# How a Binder Grips an Archaeal RNase H Domain: Reading the Mutants

The binder covers a patch where the target's strands, a helix and nearby loops meet. W43 and K23 lie on strands, W137 and L138 on a helix, and E139 leads into a loop holding G140, K141 and R143. Two more arginines, R149 and R151, add positive charge along one side. The target is an RNase H type-1 domain-containing protein from Archaea, possibly one domain of a longer chain.

Target sequence: MQVFYIDGQSQGNEQNSLPRKAKIAIAYAESYPVDPGKFRIYWQPIGDRTNNEAEYYALLKALELIAEKVEGKVPGSIGGALVRSDSKLVVNQVNGEWRVEDERLLELSSQARAVIEKLGSIRLEWVPREENYAGLWLEGKLRPFSVERLREQPAKPSGLS

Starting binder: MSEEERFEFLLEDLIERLPIIIENQVEEFLVELYEKGRTMDPREIFREFIEDLAWFLGSAIQDFLRRVARGGGAPTEEEEEERRRQ

Predicted starting complex, target first:
């Protein structure tokens, strides 16, 4: 079972109305239980996003990485994937426990659900911050096995597009 | 633990994180130069490295400042949700 920890963080000067600067990270492990020294980190700047949007973009990127790993493989060969987040909002909205009122978050959650349904065998669950290795890496609390900056930026949501 | 002792502990924790952050970003920069330095402008790769390094240092400093202000406790669920809305 492959494990993906996800986190998104945003920085900005709210008083000056400057564009926010958000980044996402995915901490990938090939098996569970995880060894912190064996995580592979994928991270990406994602521009002017809120913290909640960044959490969703981290989920979508992890799902994209999972989709790439199953492409062209025998069905069931990866044994499923576990995605872990410390965002109760993202976990509960995607799992259908909480309604989604924000238009941008509704679009992101709908995209995530569609991909999860298409891939199958994916679990999304909450973990406390202290156990979220993607967030720990963003804060300088983790020495991983490898780090890769992803070059493509996600398109900024524009409602129905 | 006194407020001063706690502050010193948190500051030492932050200082211990700085080499990790710097090493990660320098390694990323060196990989980018090796892989793309012949086809991309190295000055652009360097500027991206500086911006990313500053962002990650800022993340660690903001975490430190939040811990100092909160007395070291984990944020409440309400505090975390408010941060995420920003």
């Amino acid at each position: 079972m492959q494990v993906f920890y996800i986190d998104g963080q945003s920085q900005g000067n709210e008083q000056n109305s400057l564009p926010r600067k958000a980044k996402i990270a995915i901490a990938y492990a090939e098996s569970y239980p995880v060894d912190p020294g064996k995580f592979r980190i994928y991270w990406q700047p994602i521009g002017d996003r809120t913290n909640n949007e960044a959490e969703y973009y981290a989920l979508l990127k992890a799902l994209e990485l999972i989709a790439e790993k199953v492409e062209g493989k025998v069905p069931g060969s990866i044994g499923g994937a576990l995605v872990r987040s410390d965002s109760k909002l993202v976990v509960n909205q995607v799992n259908g426990e909480w309604r989604v009122e924000d238009e941008r978050l509704l679009e992101l959650s709908s995209q995530a659900r569609a991909v999860i349904e298409k891939l199958g065998s994916i679990r999304l669950e909450w973990v406390p911050r202290e156990e979220n290795y993607a967030g720990l890496w963003l804060e300088g609390k983790l020495r991983p096995f490898s780090v890769e900056r992803l070059r493509e930026q996600p398109a900024k949501p524009s409602g129905l597009s | 633990m006194s407020e001063e002792e706690r502050f010193e502990f948190l500051l030492e924790d932050l200082i211990e994180r700085l080499p990790i952050i710097i090493e990660n970003q320098v390694e990323e920069f060196l990989v980018e130069l090796y892989e793309k330095g012949r086809t991309m402008d190295p000055r652009e790769i360097f500027r991206e490295f500086i911006e990313d390094l500053a962002w990650f240092l800022g993340s660690a400093i903001q975490d430190f400042l939040r811990r100092v202000a909160r007395g070291g406790g984990a944020p409440t669920e309400e505090e975390e949700e408010e941060r995420r809305r920003q």

No laboratory measurements stand behind this lecture: structures and binding effects alike are computational predictions.

The starting binder works mainly through two helices. On helix 2, F56 sits among the target's K23, W43, W137 and L138, while W55 covers Q9, Q11, K21, K23 and L138. Binder acids pair with target bases: E23 with R143, E32 with R151, E48 with R149, D52 with K23 and R149, and D63 with K141. On helix 1, R17 reaches the backbone of E139.

This starting binder is the first template. Each mutant changes the current template, and replaces it only if it ranks higher.

## R17→N with F56→W

Q: Does pairing R17→N with F56→W make the binder stick better to the target?

A: No, binding is predicted to be much worse, and the template stays. In the template, R17 on helix 1 hydrogen-bonds to the backbone of target E139 and rests on G140 and K141. F56 on helix 2 lies against K23, W43, W137 and L138. The mutant has no reliably placed pose, so its new contacts cannot be read. Size may matter: asparagine is shorter than arginine, and tryptophan bulkier than phenylalanine.

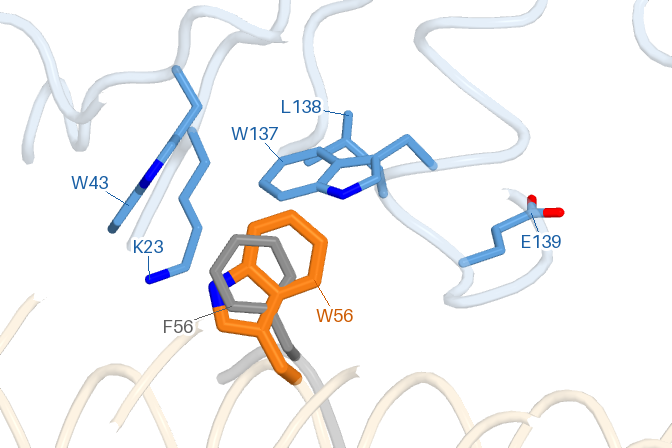
F56→W beside target residues K23, W43, W137, L138 and E139, with the old side chain gray, the new one orange and the target blue. Throughout, dashed lines are the polar contacts of just the one model drawn; the description keeps to bonds found in a majority of the models.

## D52→N with F56→L

Q: Quick sanity check on D52→N plus F56→L: gain, loss, or wash?

A: Loss, and a large one by prediction; neither substitution is kept. D52, on helix 2, forms salt bridges with the target's K23 and R149, next to the F56 contacts already described. Asparagine is neutral, so it cannot replace those salt bridges, which may be part of the problem. Leucine is greasy but not aromatic. The model is unsure where this mutant sits, and the pair cannot be separated.

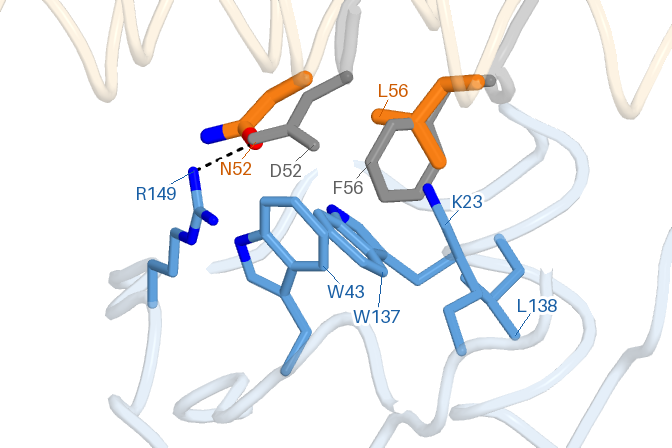
F56→L and D52→N near target residues K23, W43, W137, L138 and R149.

## E32→K with W55→F

Q: Do E32→K and W55→F together strengthen or weaken the complex?

A: They weaken it greatly, according to the prediction, so the template is unchanged. E32 on helix 1 pairs with target R151. W55 on helix 2 spreads over Q9, Q11, K21, K23 and L138, and also hydrogen-bonds with Q11 and the backbone of K21. Lysine at 32 reverses the charge facing an arginine, a plausible source of repulsion. Phenylalanine is aromatic but smaller than tryptophan. Without a trustworthy pose, the blame stays shared.

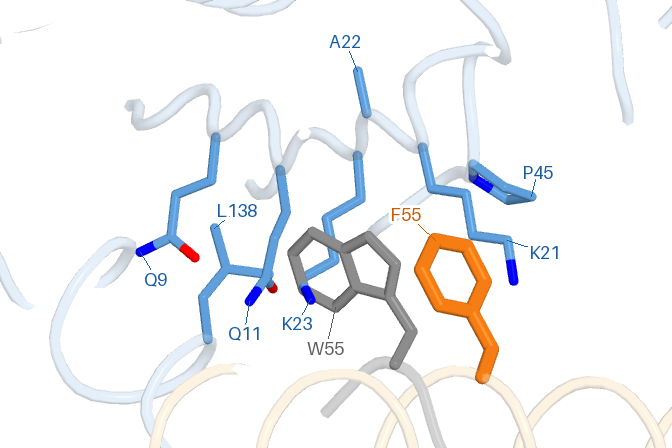
W55→F near target residues Q9, Q11, K21, A22, K23, P45 and L138.

## F56→M with E81→K

Q: Would F56→M, combined with E81→K, make the binder hold the target better?

A: No, the computed result is much worse, and both substitutions are dropped. E81, on helix 3, has no lasting contact with the target in the template, whereas F56 sits among K23, W43, W137 and L138. That makes F56 the likelier culprit, though this mutant does not isolate it. Methionine is nonpolar but lacks an aromatic ring, which may suit the two target tryptophans less well. Its placement is too uncertain to check.

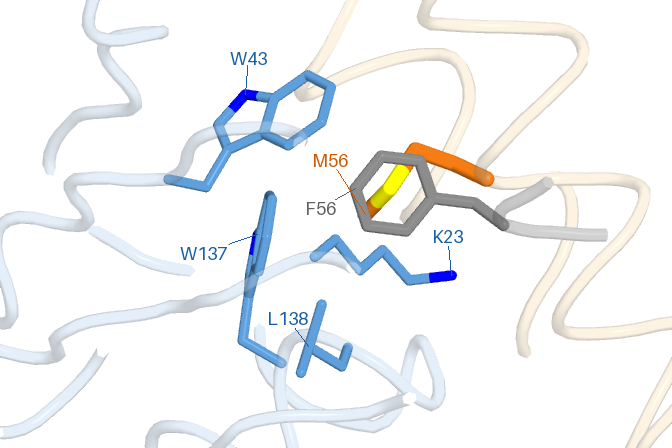
F56→M near target residues K23, W43, W137 and L138.

## F56→T with E81→Q

Q: Gain, loss, or wash for F56→T alongside E81→Q?

A: Loss, again predicted to be large, and the template holds. Position 81 still starts with no steady partner on the target. Threonine is smaller and more polar than phenylalanine, so it probably fills less of the space beside W43 and W137. No dependable pose emerges to confirm this, and E81→Q cannot be formally cleared.

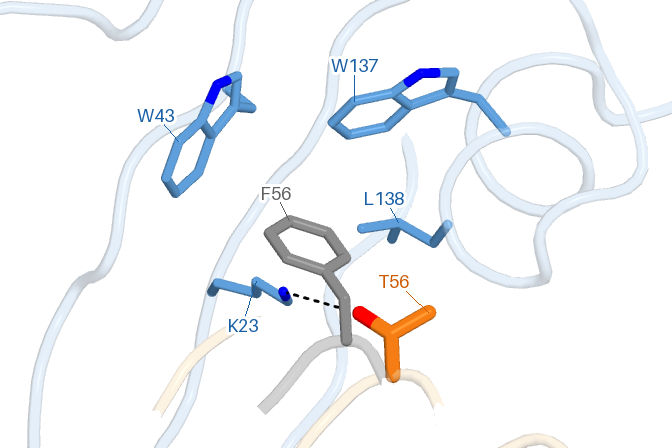
F56→T near target residues K23, W43, W137 and L138.

## R17→M with E48→D

Q: Does the pair R17→M and E48→D strengthen or weaken the complex with the target?

A: It weakens it, by a wide margin in the prediction, and the template survives. R17 binds the backbone of target E139 and lies along G140 and K141, while E48 on helix 2 forms a salt bridge with R149. Aspartate keeps E48's charge on a shorter side chain. Methionine gives up R17's charge and most of its polarity, a possible reason for the drop. The mutant's contacts cannot be read with confidence.

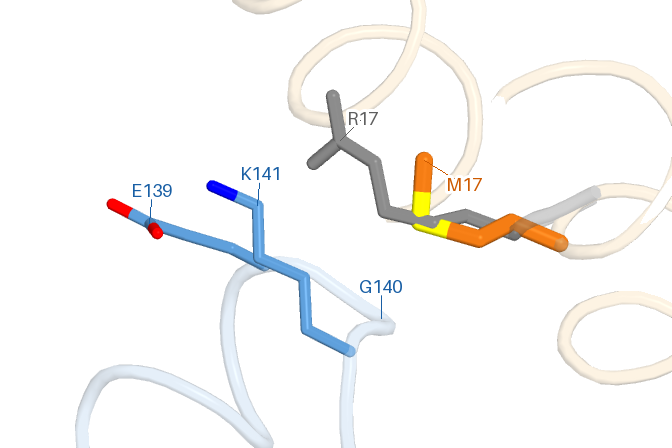
R17→M near target residues E139, G140 and K141.

## N24→K with E81→M

Q: Does changing N24→K and E81→M make the binder stick better?

A: No, binding is predicted to stay roughly where it was, so the substitutions are not carried forward. N24, on helix 1, only grazes the target's W137, L142 and V147; K24 settles more firmly against W137. M81 finds W98, and the binder's E51 gains a salt bridge with K21. These extra contacts bring no predicted advantage, and the contacts alone do not say why.

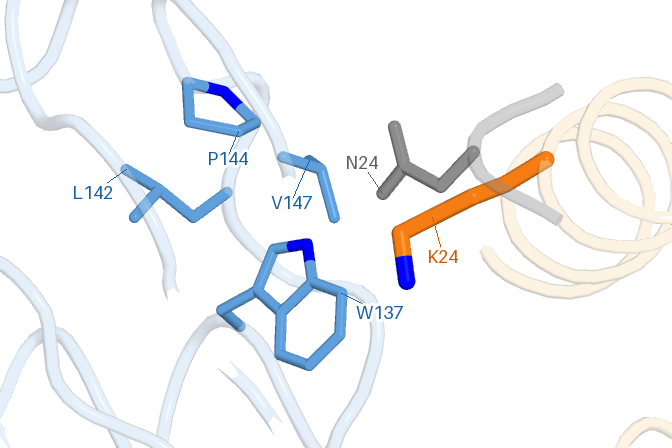
N24→K near target residues W137, L142, P144 and V147.

## E48→L with F56→Y

Q: Quick check on E48→L with F56→Y: gain, loss, or wash?

A: Loss, and a large one in the model; the template remains. Leucine has no charge to offer R149, so E48's salt bridge cannot survive, a likely contributor. Tyrosine stays close to phenylalanine in shape but adds a polar hydroxyl at the site facing K23, W43, W137 and L138. With no secure pose, the two effects stay tangled.

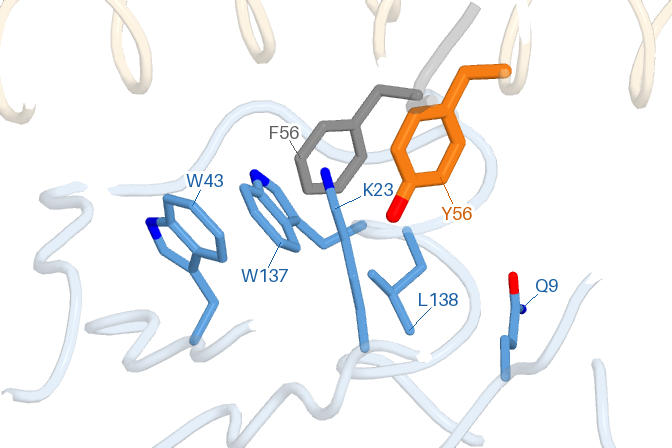
F56→Y near target residues Q9, K23, W43, W137 and L138.

## I20→D with R67→D

Q: Do I20→D and R67→D strengthen or weaken the complex?

A: They are predicted to weaken it, plainly but less drastically than a collapse, and the template stays. I20 on helix 1 touches target R143; D20 forms a salt bridge with it instead. R67 on helix 2 sits near the like-charged K141, and D67 has no steady contact. Meanwhile the pose shifts: R17 moves its hydrogen bond from the backbone of E139 to that of G140, and I21 leaves G140. One new salt bridge apparently does not repay the disturbance.

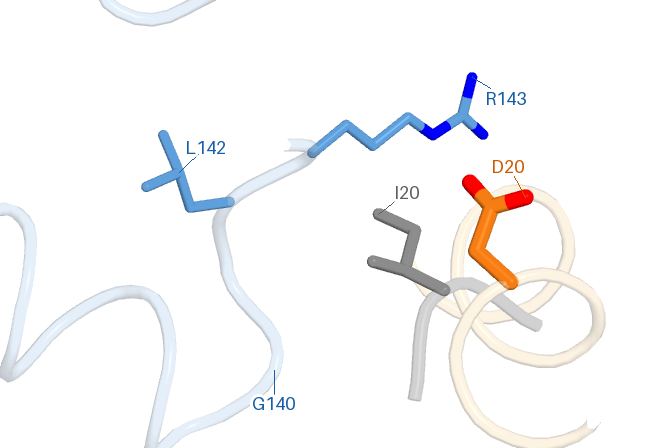
I20→D near target residues G140, L142 and R143.

## I21→L with D63→I

Q: Does the mutant with I21→L and D63→I bind the target better?

A: No, it is predicted to bind worse, so the template is kept. L21, on helix 1, still touches G140 and adds E139. D63, on helix 2, pairs with K141 but also sits near the like-charged E139; I63 has no steady contact at all. As the pose shifts, W55 leaves L138 and S59 loses its hydrogen bond to Q9. Losing the charge at 63 may contribute, since isoleucine cannot pair with K141.

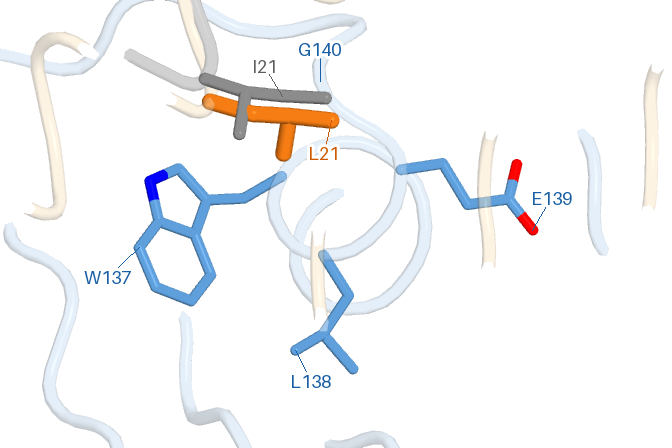
I21→L near target residues W137, L138, E139 and G140.

## R17→K with E48→K

Q: Gain, loss, or wash: R17→K together with E48→K?

A: Loss, predicted to be large, with nothing carried forward. Lysine keeps the positive charge at 17, where arginine binds the backbone of E139. At 48, however, lysine replaces the acid that pairs with R149, and two positive charges there would tend to repel. That is a reasonable suspicion, not a verdict on either substitution, because the model gives no firm pose.

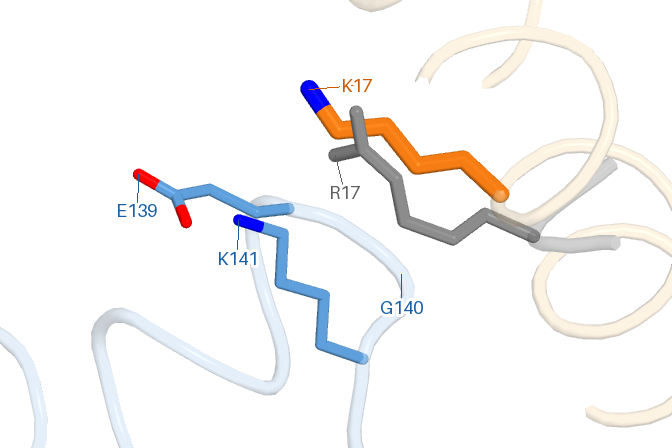
R17→K near target residues E139, G140 and K141.

## E32→D with W55→Y

Q: Does E32→D with W55→Y strengthen or weaken the complex?

A: It is predicted to weaken it, to a plain rather than extreme degree, and the template stands. D32 keeps the salt bridge with R151. Y55 gives up Q9, Q11, K21 and L138, resting instead on K23 and W43 and hydrogen-bonding to the backbone of A22. The pose shifts, and S59 loses Q9. E28 gains a hydrogen bond to W43, and Q86 one through its own backbone to N52. Tyrosine's smaller size may explain the lost coverage.

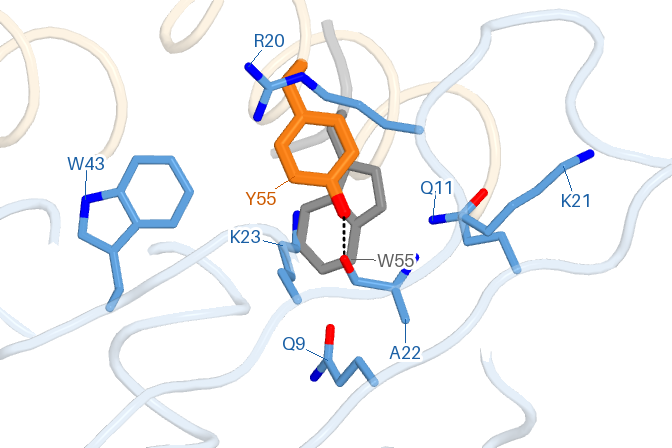
W55→Y near target residues Q9, Q11, R20, K21, A22, K23 and W43.

## N24→Y with Q86→H

Q: Would N24→Y and Q86→H make the binder stick better to the target?

A: No, the prediction is much worse, and the template does not change. N24 makes only light contact with W137, L142 and V147, and Q86, at the binder's tail, has no steady partner. Tyrosine is bulky, but lysine at 24 is also larger than asparagine and appears in a mutant that holds level. The contacts do not explain the size of this loss, and the pose is unreliable.

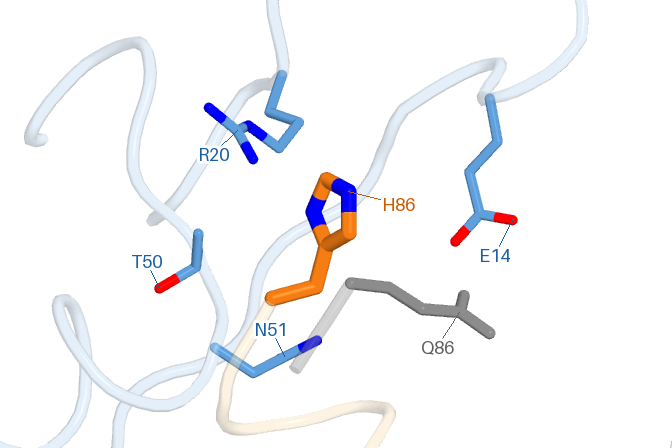
Q86→H, laid onto the earlier design's pose, near target residues E14, R20, T50 and N51.

## R17→E with W55→Q

Q: Quick sanity check on R17→E plus W55→Q: gain, loss, or wash?

A: Loss, and computed to be a large one, so both substitutions go. Glutamate reverses the charge of R17, which lies beside E139 and K141. Glutamine replaces W55's broad aromatic surface with a smaller polar chain, probably a poor cover for K21, K23 and L138. Either change could hurt; the mutant has no clear pose to separate them.

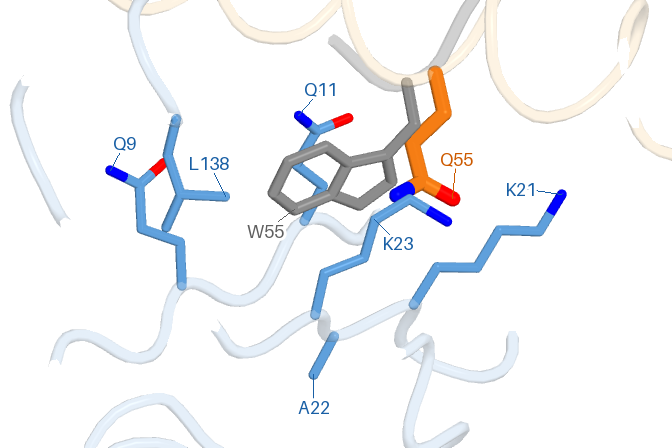
W55→Q, laid onto the earlier design's pose, near target residues Q9, Q11, K21, A22, K23 and L138.

## D63→K with A74→R

Q: Do D63→K and A74→R strengthen or weaken the complex with the target?

A: They weaken it, by a plain margin in the prediction, and the template remains. Position 74, in a binder loop, has no steady contact before or after. K63 swaps the salt bridge with K141 for one with E139, but now sits near the like-charged R129. The pose shifts too: W55 leaves L138, and S59 loses Q9. Reversing the charge trades one pairing for another, with no predicted benefit.

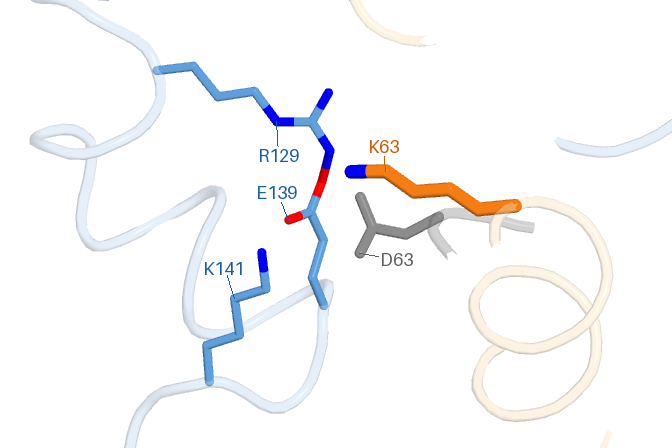
D63→K near target residues R129, E139 and K141.

## P19→E with S59→N

Q: Does combining P19→E and S59→N make the binder stick better?

A: Yes, binding is predicted to improve, and this mutant becomes the new template. Position 19, on helix 1, has no steady target contact before or after. On helix 2, N59 keeps the hydrogen bond to Q9 that S59 makes. The visible gain is elsewhere: E28 now hydrogen-bonds to W43 and rests on it, while D63 no longer presses on E139. The contacts do not show which substitution deserves the credit.

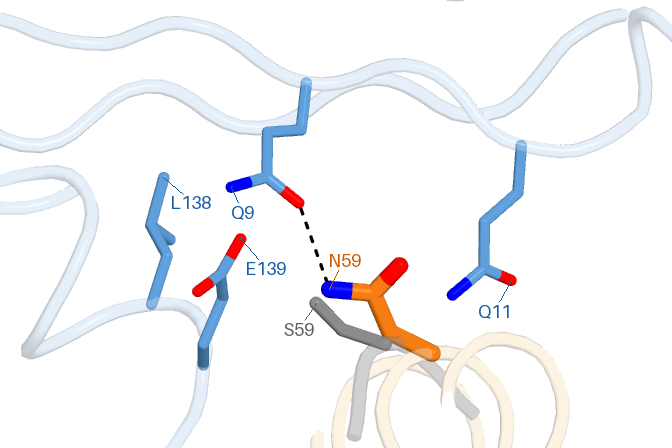
S59→N near target residues Q9, Q11, L138 and E139.

## E23→Q with E28→S

Q: With P19→E and S59→N now in the template, are E23→Q and E28→S a gain, a loss, or a wash?

A: Gain, and a large one by prediction, so this mutant becomes the template. Both positions lie on helix 1. Q23 gives up the salt bridge with R143 and only brushes it, while S28 keeps both the hydrogen bond and the contact with W43. N24 now meets W137, Q25 meets W43, and M40 meets R151. Against that, N59 loses Q9, and R83 loses its backbone hydrogen bond to N51. The new neighbors may outweigh the lost salt bridge, but the two substitutions are not separated.

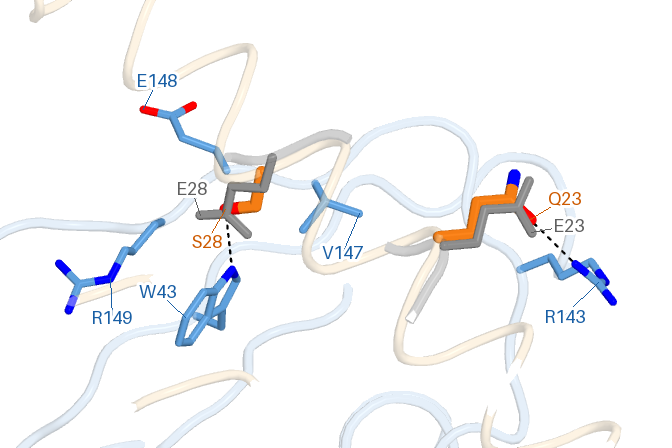
E28→S and E23→Q near target residues W43, R143, V147, E148 and R149.

## The final design

The overall best is this last mutant, which carries P19→E, E23→Q, E28→S and S59→N. It is predicted to bind far better than the starting binder, and its modelled interface is confident.

Final binder: MSEEERFEFLLEDLIERLEIIIQNQVESFLVELYEKGRTMDPREIFREFIEDLAWFLGNAIQDFLRRVARGGGAPTEEEEEERRRQ

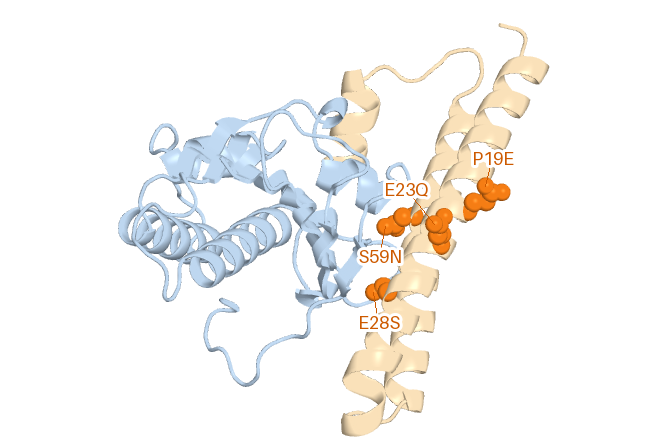
The whole final complex, with the target pale blue, the binder pale orange and the side chains that differ from the start shown as orange spheres.

## What this target wants from a binder

The predictions favor a broad aromatic pair at the center. Phenylalanine at 56 sits among K23, W43, W137 and L138, and every replacement tried there, whether larger, smaller, polar or nonaromatic, falls in a much weaker mutant. Tryptophan at 55 covers Q9, Q11, K21 and K23; phenylalanine, tyrosine and glutamine all appear in losing mutants. Each carries a second substitution, so the pattern is strong but not proof.

Arginine at 17 is favored for reaching the backbone of E139, and even lysine there comes with a large loss. Acids at 32, 48 and 52 suit the target's R149, R151 and K23, though their mutants always include another change at a key contact. Aspartate at 63 looks preferable to isoleucine or lysine, again with that caution.

Not every salt bridge is precious: the best design gives up the one at 23. Beside W43, a small polar serine at 28 keeps company with glutamine at 25. Position 24 accepts lysine without predicted benefit, while tyrosine appears in a large loss.

What the predictions advise against is disturbing the 55–56 pair, placing positive charge opposite the target's arginines, or accepting a shifted pose for the sake of one new contact.